Student: The target is an HPt domain-containing protein from an unclassified Caulobacter, possibly just one domain of it: MSVDDCSTWGRLTSLPSRSIRHCWLRTFAPRLRAAMVNDPLAPLRARFTQRCVDDIATLRSLLNQDEVVRREPLRLLVHGLSGIAGSFGHASLSALAGDMDYALTQDQLVSDEKLSELVTALERIISEALGSEEP

The starting binder is this nanobody: EVQLQESGGGLVQAGGSLRLSCAASGSTFGIVLMGWYRQAPGKQREVVAVIFSSGRIHYVDSVKGRFTISRDNAKNTVYLQMNSLKPEDTAVYYCNVYLGDGGSYNEWGKGTLVTVSS

The predicted pose of the binder on its target:
């Protein structure tokens, strides 16, 4: 960050004595600003979408592991997902993740079929988010 | 640190066909989905089609039945077969990937221009 107010600034750097984030949003990130004006929750939904992508990658790795070995990393994933999904209004995903979290807390194993069901649910949410359909 | 290279764009008459390709190289084993987006002059970038590493596919309604997305898993390459092209399909088409674990951002290609003349 070399020059940091909303007026034109060159290679001569002023000290960042104010919030450069506000000026940056107005000057250098108009797409982020436009998204916030039209839908102020869009940045949060984008982060949730990336979380779903990250979770798919993790779940696919866990599908290659023994059911006993994968219990703790799976429990951590579904525990967090259950809470976050509910906050974004994805009650079915939250319930699915929560049921898996509960089963793992009770020292039960979760089948490959159940993990695949969770992956499918995440893919559907990502598809909806990437299409022009807003939740 | 994924590099994307699109190809296959060009000028085609309405009703014609084109096939776009996008090859991903670099740290590709974390790719969860690949897809195509497009941006027409004066419009926002929109999704056209995505394919998950699982094989699950999604299309925007305006291209269903005309466009087909596919992938070559061995080459980390995604294709978009575009048939029955219309002038409103004229746009710059961008390839995009989403990476899991350590990939906080999707990666974009440079784009390939598709022009459909009437």
């Amino acid at each position: 960050m070399s020059v940091d107010d909303c007026s034109t600034w060159g290679r001569l750097t002023s000290l960042p004595s104010r919030s450069i984030r506000h000026c940056w949003l107005r000057t250098f990130a108009p797409r982020l600003r436009a998204a916030m004006v039209n839908d102020p929750l869009a940045p949060l939904r984008a982060r949730f979408t990336q979380r779903c992508v990250d979770d798919i990658a993790t779940l696919r790795s866990l599908l290659n592991q023994d059911e006993v070995v994968r219990r703790e990393p799976l429990r951590l994933l579904v525990h967090g997902l259950s809470g976050i999904a509910g906050s974004f209004g994805h009650a079915s995903l939250s319930a699915l993740a929560g049921d898996m979290d509960y089963a793992l807390t009770q020292d039960q194993l979760v089948s490959d079929e159940k993990l695949s069901e969770l992956v499918t649910a995440l893919e559907r949410i990502i598809s909806e988010a990437l299409g022009s359909e807003e939740p | 640190e994924v590099q994307l290279q699109e190809s296959g764009g060009g000028l085609v008459q309405a009703g014609g066909s084109l096939r776009l390709s996008c090859a991903a190289s670099g740290s590709t084993f974390g790719i969860v989905l690949m897809g195509w987006y497009r941006q027409a002059p004066g419009k926002q970038r929109e999704v056209v089609a995505v394919i998950f590493s699982s094989g699950r596919i999604h299309y925007v309604d305006s291209v269903k039945g005309r466009f087909t997305i596919s992938r070559d898993n061995a080459k980390n390459t995604v294709y978009l077969q575009m048939n029955s092209l219309k002038p409103e399909d004229t746009a710059v088409y961008y390839c995009n990937v989403y990476l899991g674990d350590g990939g906080s951002y999707n990666e974009w290609g440079k784009g390939t221009l598709v022009t459909v003349s009437s």

Where do they meet?

Tutor: Mainly on two helical stretches of the target, T49 to R60 and S116 to G131, with a loop just beyond. The nanobody's CDR1 and CDR3 face the first stretch and CDR2 mostly the second. Numbering is sequential along each chain, without an antibody scheme. Every structure and effect here comes from computer prediction, and none is measured.

Student: Predict the outcome of Y98R, in CDR3, on complex formation.

Tutor: It is predicted to be strongly disfavoured. Y98 rests against target V53 and L130, and with arginine no reliable complex emerges. A charged group probably suits that hydrophobic patch poorly.

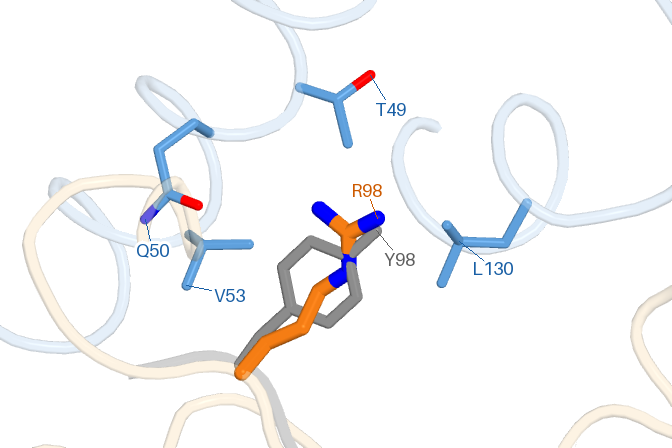
Y98R laid onto the earlier pose near target V53 and L130, with the old side chain gray, the new one orange and target residues blue. In every panel, a dashed line is a polar contact in that particular model; some don't hold up in repeat predictions, and the text doesn't count them.

Student: Statement: R56F+S104Y would impair recognition of the target. True?

Tutor: True, recognition is predicted to suffer. In CDR2, R56 lies against target E123 but near the like-charged R124. Phenylalanine touches both, and the binder shifts, bringing its E46 against target E134. Position 104 has no lasting contact either way. Losing the positive charge beside E123 may be the cost.

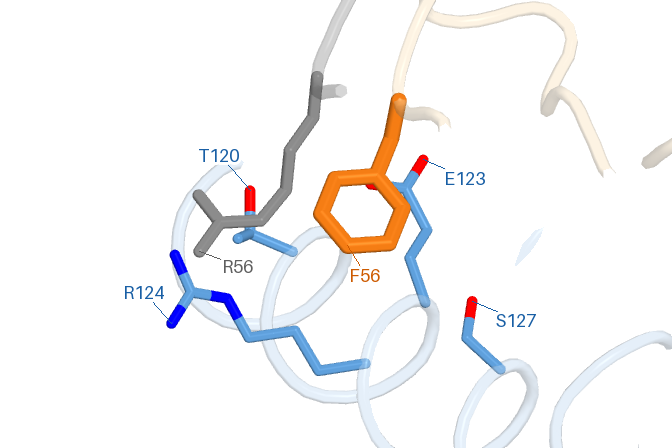
R56F beside target E123 and R124.

Student: Does D101P+S104H make a worse binder than the best design so far?

Tutor: Yes, it is predicted to bind far worse, with no dependable pose. D101 only grazes target D54 and S104 has no stable partner, so lost contacts explain little. Proline might distort CDR3.

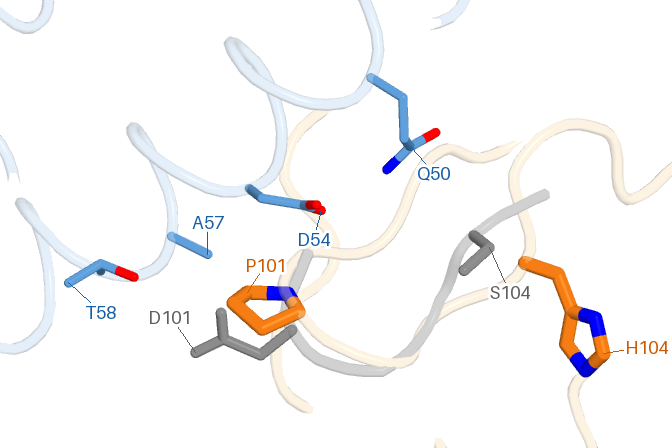
D101P+S104H laid onto the earlier pose near target Q50 and D54.

Student: How would you describe the impact of F52Y+G103R on binding?

Tutor: Strongly negative, by prediction, and the complex becomes uncertain. F52, in CDR2, sits against target E123 and I126, while G103's backbone hydrogen-bonds to target Q50. Either an added hydroxyl or a bulky residue in the loop could be hard to accommodate.

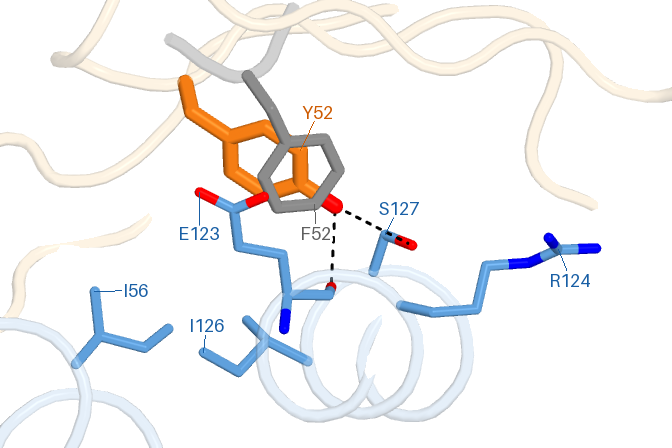
F52Y near target E123 and I126.

Student: What does S53D do to complex formation?

Tutor: Complex formation is predicted to be favoured. This CDR2 serine hydrogen-bonds to target R60, whereas aspartate forms a salt bridge with it in a shifted pose. That attraction apparently outweighs having the like-charged target E123 nearby. This mutant becomes the best design so far.

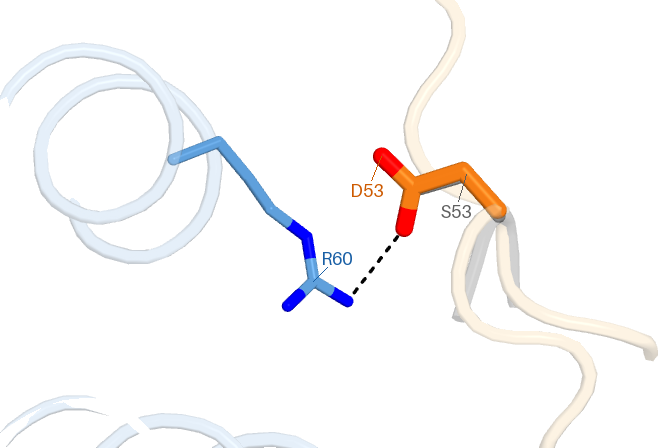
S53D beside target R60.

Student: Statement: D53T would impair recognition. True?

Tutor: True, the prediction is poorer. The pose moves and the salt bridge to target R60 gives way to a hydrogen bond, much like serine's. That suggests the charge itself matters, and D53 stays.

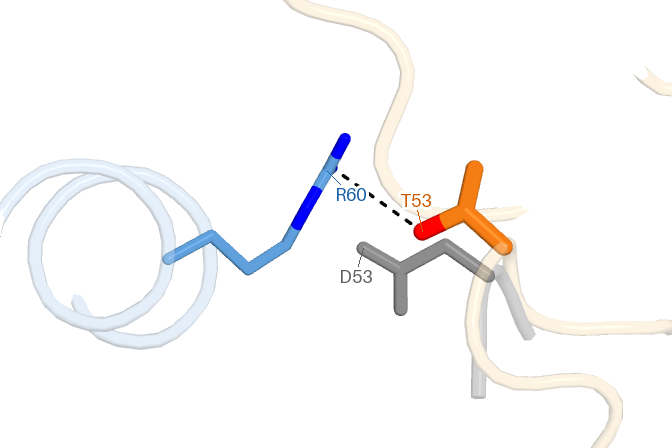
D53T beside target R60, with the old binder laid onto the new pose.

Student: Is the binder worse after Y98W+G103N than the best design so far?

Tutor: Yes, it is expected to bind worse. Tryptophan keeps tyrosine's contacts with target V53 and L130 and adds T49 and Q50, as the pose shifts. Position 103 has no consistent partner before or after. The contacts do not account for the loss.

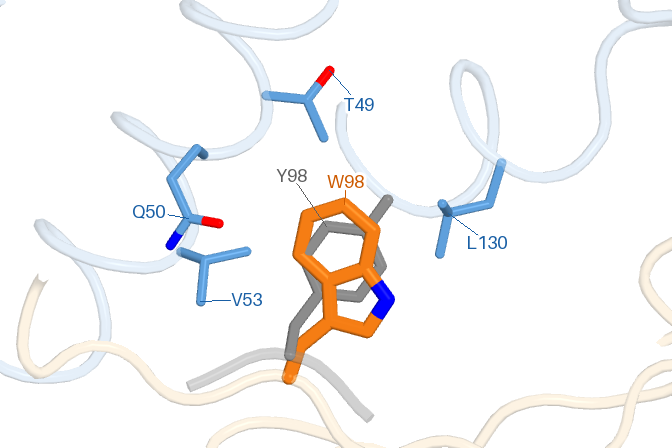
Y98W among target T49, Q50, V53 and L130.

Student: What impact does R56K+L99Q have on binding?

Tutor: A very negative one is predicted, with no trustworthy placement. In the best design so far, R56 forms a salt bridge with target E123, and L99's backbone hydrogen-bonds to target Q50. Lysine keeps the charge and glutamine the backbone, so arginine's shape or leucine's nonpolar side chain may matter.

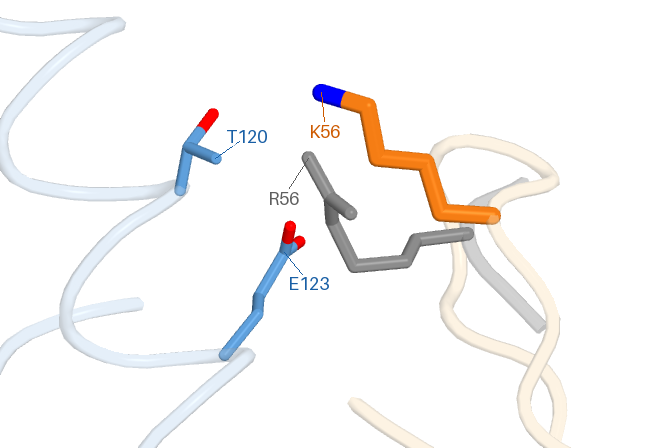
R56K laid onto the earlier pose near target T120 and E123.

Student: Predict the outcome of Y98H+S104A on complex formation.

Tutor: It is predicted to be heavily disfavoured, and no clear pose remains. S104 only brushes target Q50, while Y98 covers target V53 and L130. Histidine is smaller and more polar, so I suspect it, given the arginine result, though alanine could contribute.

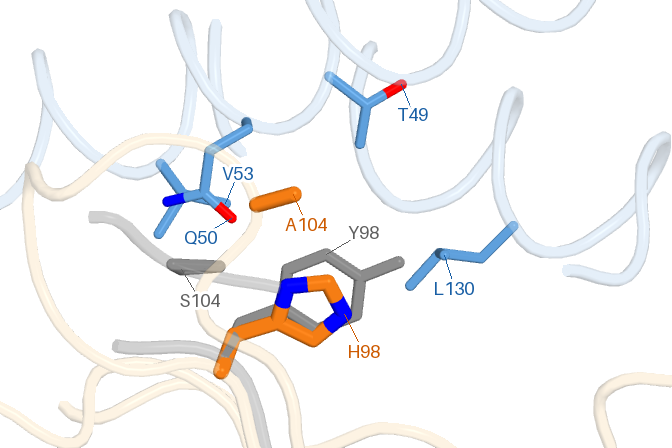
Y98H+S104A laid onto the earlier pose near target Q50, V53 and L130.

Student: Statement: L33Y+G102N would impair recognition. True?

Tutor: True, and severely in the prediction. In CDR1, tyrosine presses on target I126 and L130, which leucine hardly reaches. But position 102 trades its backbone hydrogen bond to target D54 for a faint contact with target R21. The binder shifts: S104 bonds to D54, but Y98 loses L130 and L99 loses its bond to Q50. New contacts seem to come at the expense of established ones.

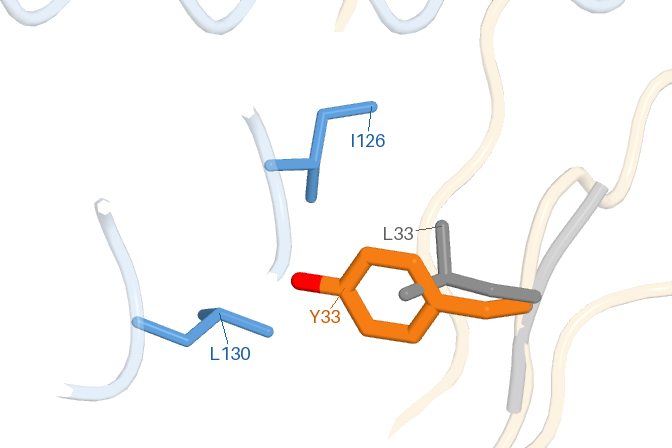
L33Y near target I126 and L130, with the old binder laid onto the new pose.

Student: Does Y98W+N106R leave a worse binder than the best design so far?

Tutor: No, it is predicted to bind better, and both replacements carry forward. Tryptophan again extends from target V53 and L130 to T49 and Q50. Position 106, previously without a partner, now skims L130, and the shifted pose brings binder V50 against L130 too. Since Y98W also appears in a poorer mutant, its companion seems to matter, and neither replacement earns sole credit.

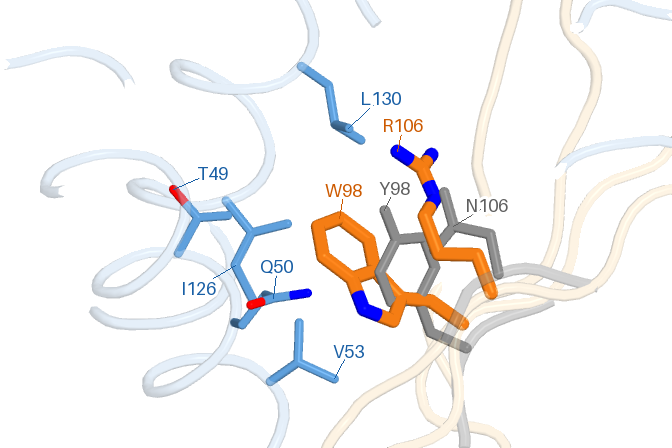
Y98W+N106R near target T49, Q50, V53 and L130, with the old binder laid onto the new pose.

Student: How would you describe the impact of L99M+S104H?

Tutor: Negligible, as modelled. L99 now just grazes target V53, whereas M99 makes a backbone hydrogen bond to target Q50. Meanwhile histidine gives up S104's contact with Q50. Gain and loss may cancel, and neither replacement is kept.

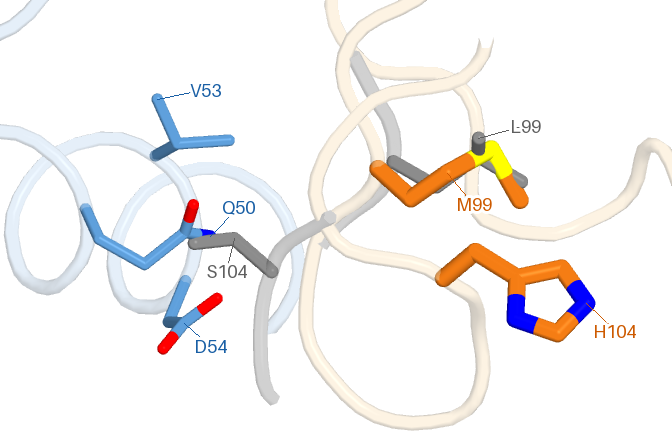
L99M+S104H near target Q50, V53 and D54.

Student: Predict what F52P+D53K does to complex formation.

Tutor: It is predicted to be sharply disfavoured, leaving no credible pose. Proline removes the ring lying against target E123 and I126, and lysine puts a positive charge where D53 pairs with target R60. Either could plausibly be enough.

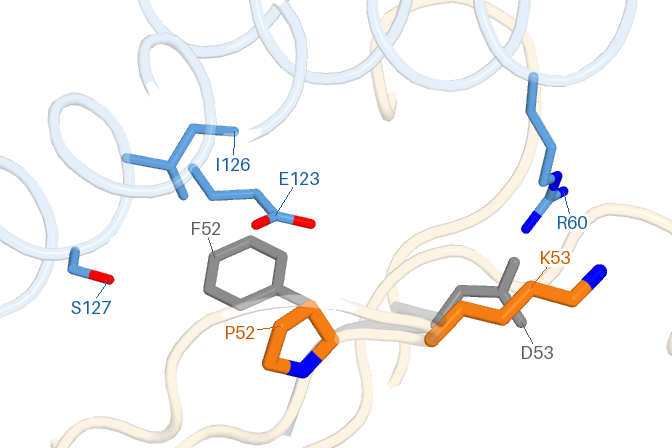
F52P+D53K laid onto the earlier pose near target R60, E123 and I126.

Student: Statement: D53L+G103S would impair recognition. True?

Tutor: True, according to the prediction. Leucine still leans on target R60 but cannot form the salt bridge, and position 103 stays without a regular contact. The lost charge is the likelier cause, in line with D53T.

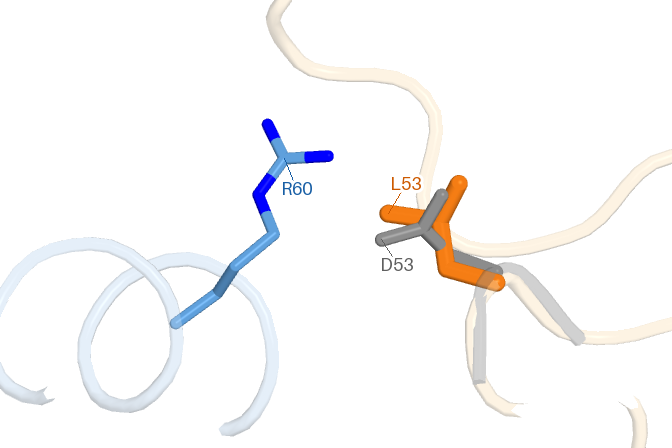
D53L beside target R60.

Student: Is the binder worse after G100V+S104R than the best design so far?

Tutor: Yes, far worse in predicted binding. G100 lightly touches target V53, D54 and A57, while valine presses on D54. Arginine loses S104's contact with target Q50, the pose moves, and binder V32 parts from A57. CDR3 may lie too close to the helix for this extra bulk.

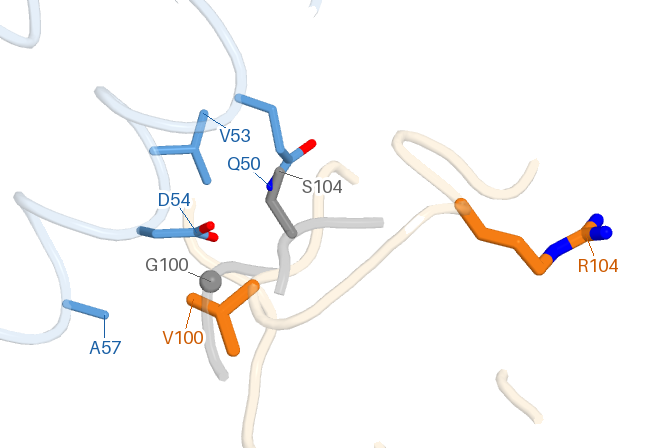
G100V+S104R near target Q50, V53, D54 and A57.

Student: What is the impact of F52I on binding?

Tutor: Very negative, the prediction says, with no settled pose. Isoleucine is hydrophobic too, so the contact with target E123 and I126 seems to need phenylalanine's flat shape or reach. The tyrosine and proline mutants fit that strict preference, though each carries another replacement.

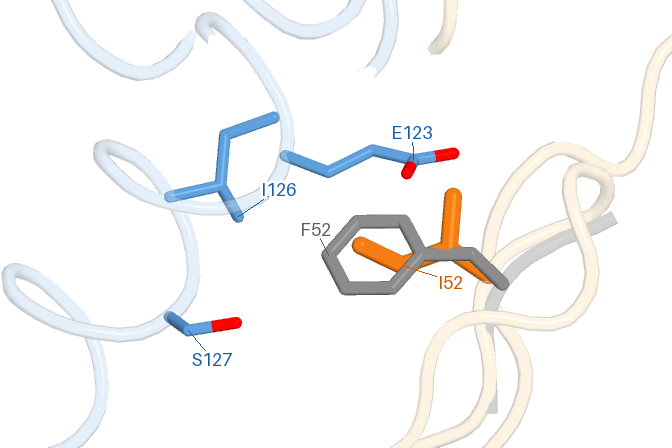
F52I laid onto the earlier pose near target E123, I126 and S127.

Student: Predict the outcome of S54R+D101G on complex formation.

Tutor: It is predicted to be favoured. In CDR2, S54 hydrogen-bonds to target E123. Arginine forms a salt bridge there, lies along target V119, and hydrogen-bonds to T120 and the backbone of S116. Glycine removes an acid that grazes target D54 and bonds to it through the backbone, as G103 now does. Binder Y37 also gains a hydrogen bond to target E133. Either replacement could be helping, and this is now the best design so far.

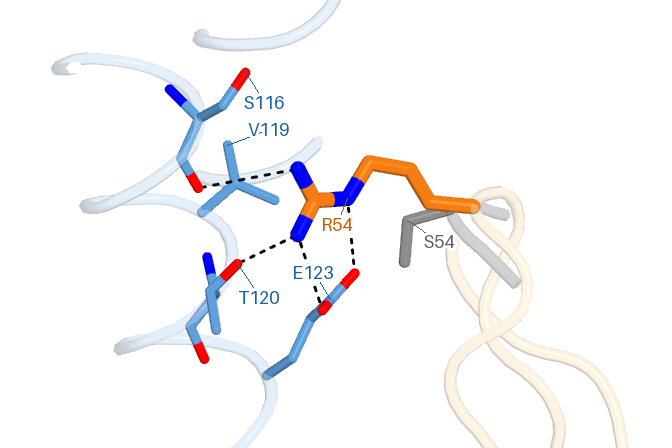
S54R beside target S116, V119, T120 and E123.

Student: Statement: F29Q+G30D would impair recognition. True?

Tutor: Not true; predicted recognition stays steady. Both CDR1 positions only skim target R60. Glutamine adds a backbone hydrogen bond to it, but aspartate forms no salt bridge. W98 and L99 gain hydrogen bonds to target Q50, while G102 and G103 lose theirs to target D54. The trade looks even, and neither replacement is kept.

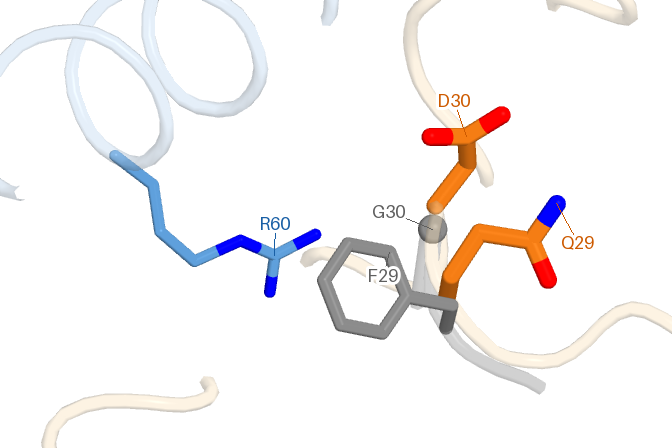
F29Q+G30D near target R60.

Student: Which design comes out best overall?

Tutor: The one carrying S53D+S54R+Y98W+D101G+N106R. It is predicted to bind far better than the start, with a confidently modelled interface: EVQLQESGGGLVQAGGSLRLSCAASGSTFGIVLMGWYRQAPGKQREVVAVIFDRGRIHYVDSVKGRFTISRDNAKNTVYLQMNSLKPEDTAVYYCNVWLGGGGSYREWGKGTLVTVSS

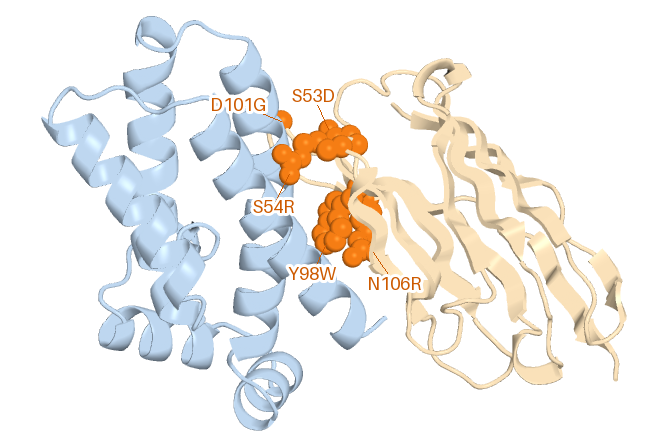
The final complex, with the target pale blue, the binder pale orange and side chains that differ from the start as orange spheres.

Student: So what does this target want from a binder?

Tutor: The predictions favour a hydrophobic centre with matched charges around it. In the centre, they favour phenylalanine at binder position 52 against target E123 and I126, and a large aromatic at 98 over target V53 and L130. Binder V32 and V50 add nonpolar contact.

Around that, they favour aspartate at 53 for target R60. The best design also has arginine at 54 for target E123, retains R56 beside it, and has arginine at 106, which ends up in a salt bridge with target E133. Its CDR3 stays slim, with glycines at 101 to 103 offering their backbone to target D54 and serine at 104 against target Q50.

The predictions argue against replacing F52, removing the negative charge at 53 or putting arginine at 98. More tentatively, since the evidence comes from paired replacements, they argue against histidine at 98, changing R56, enlarging L33, or putting larger or stiffer residues in place of the CDR3 glycines.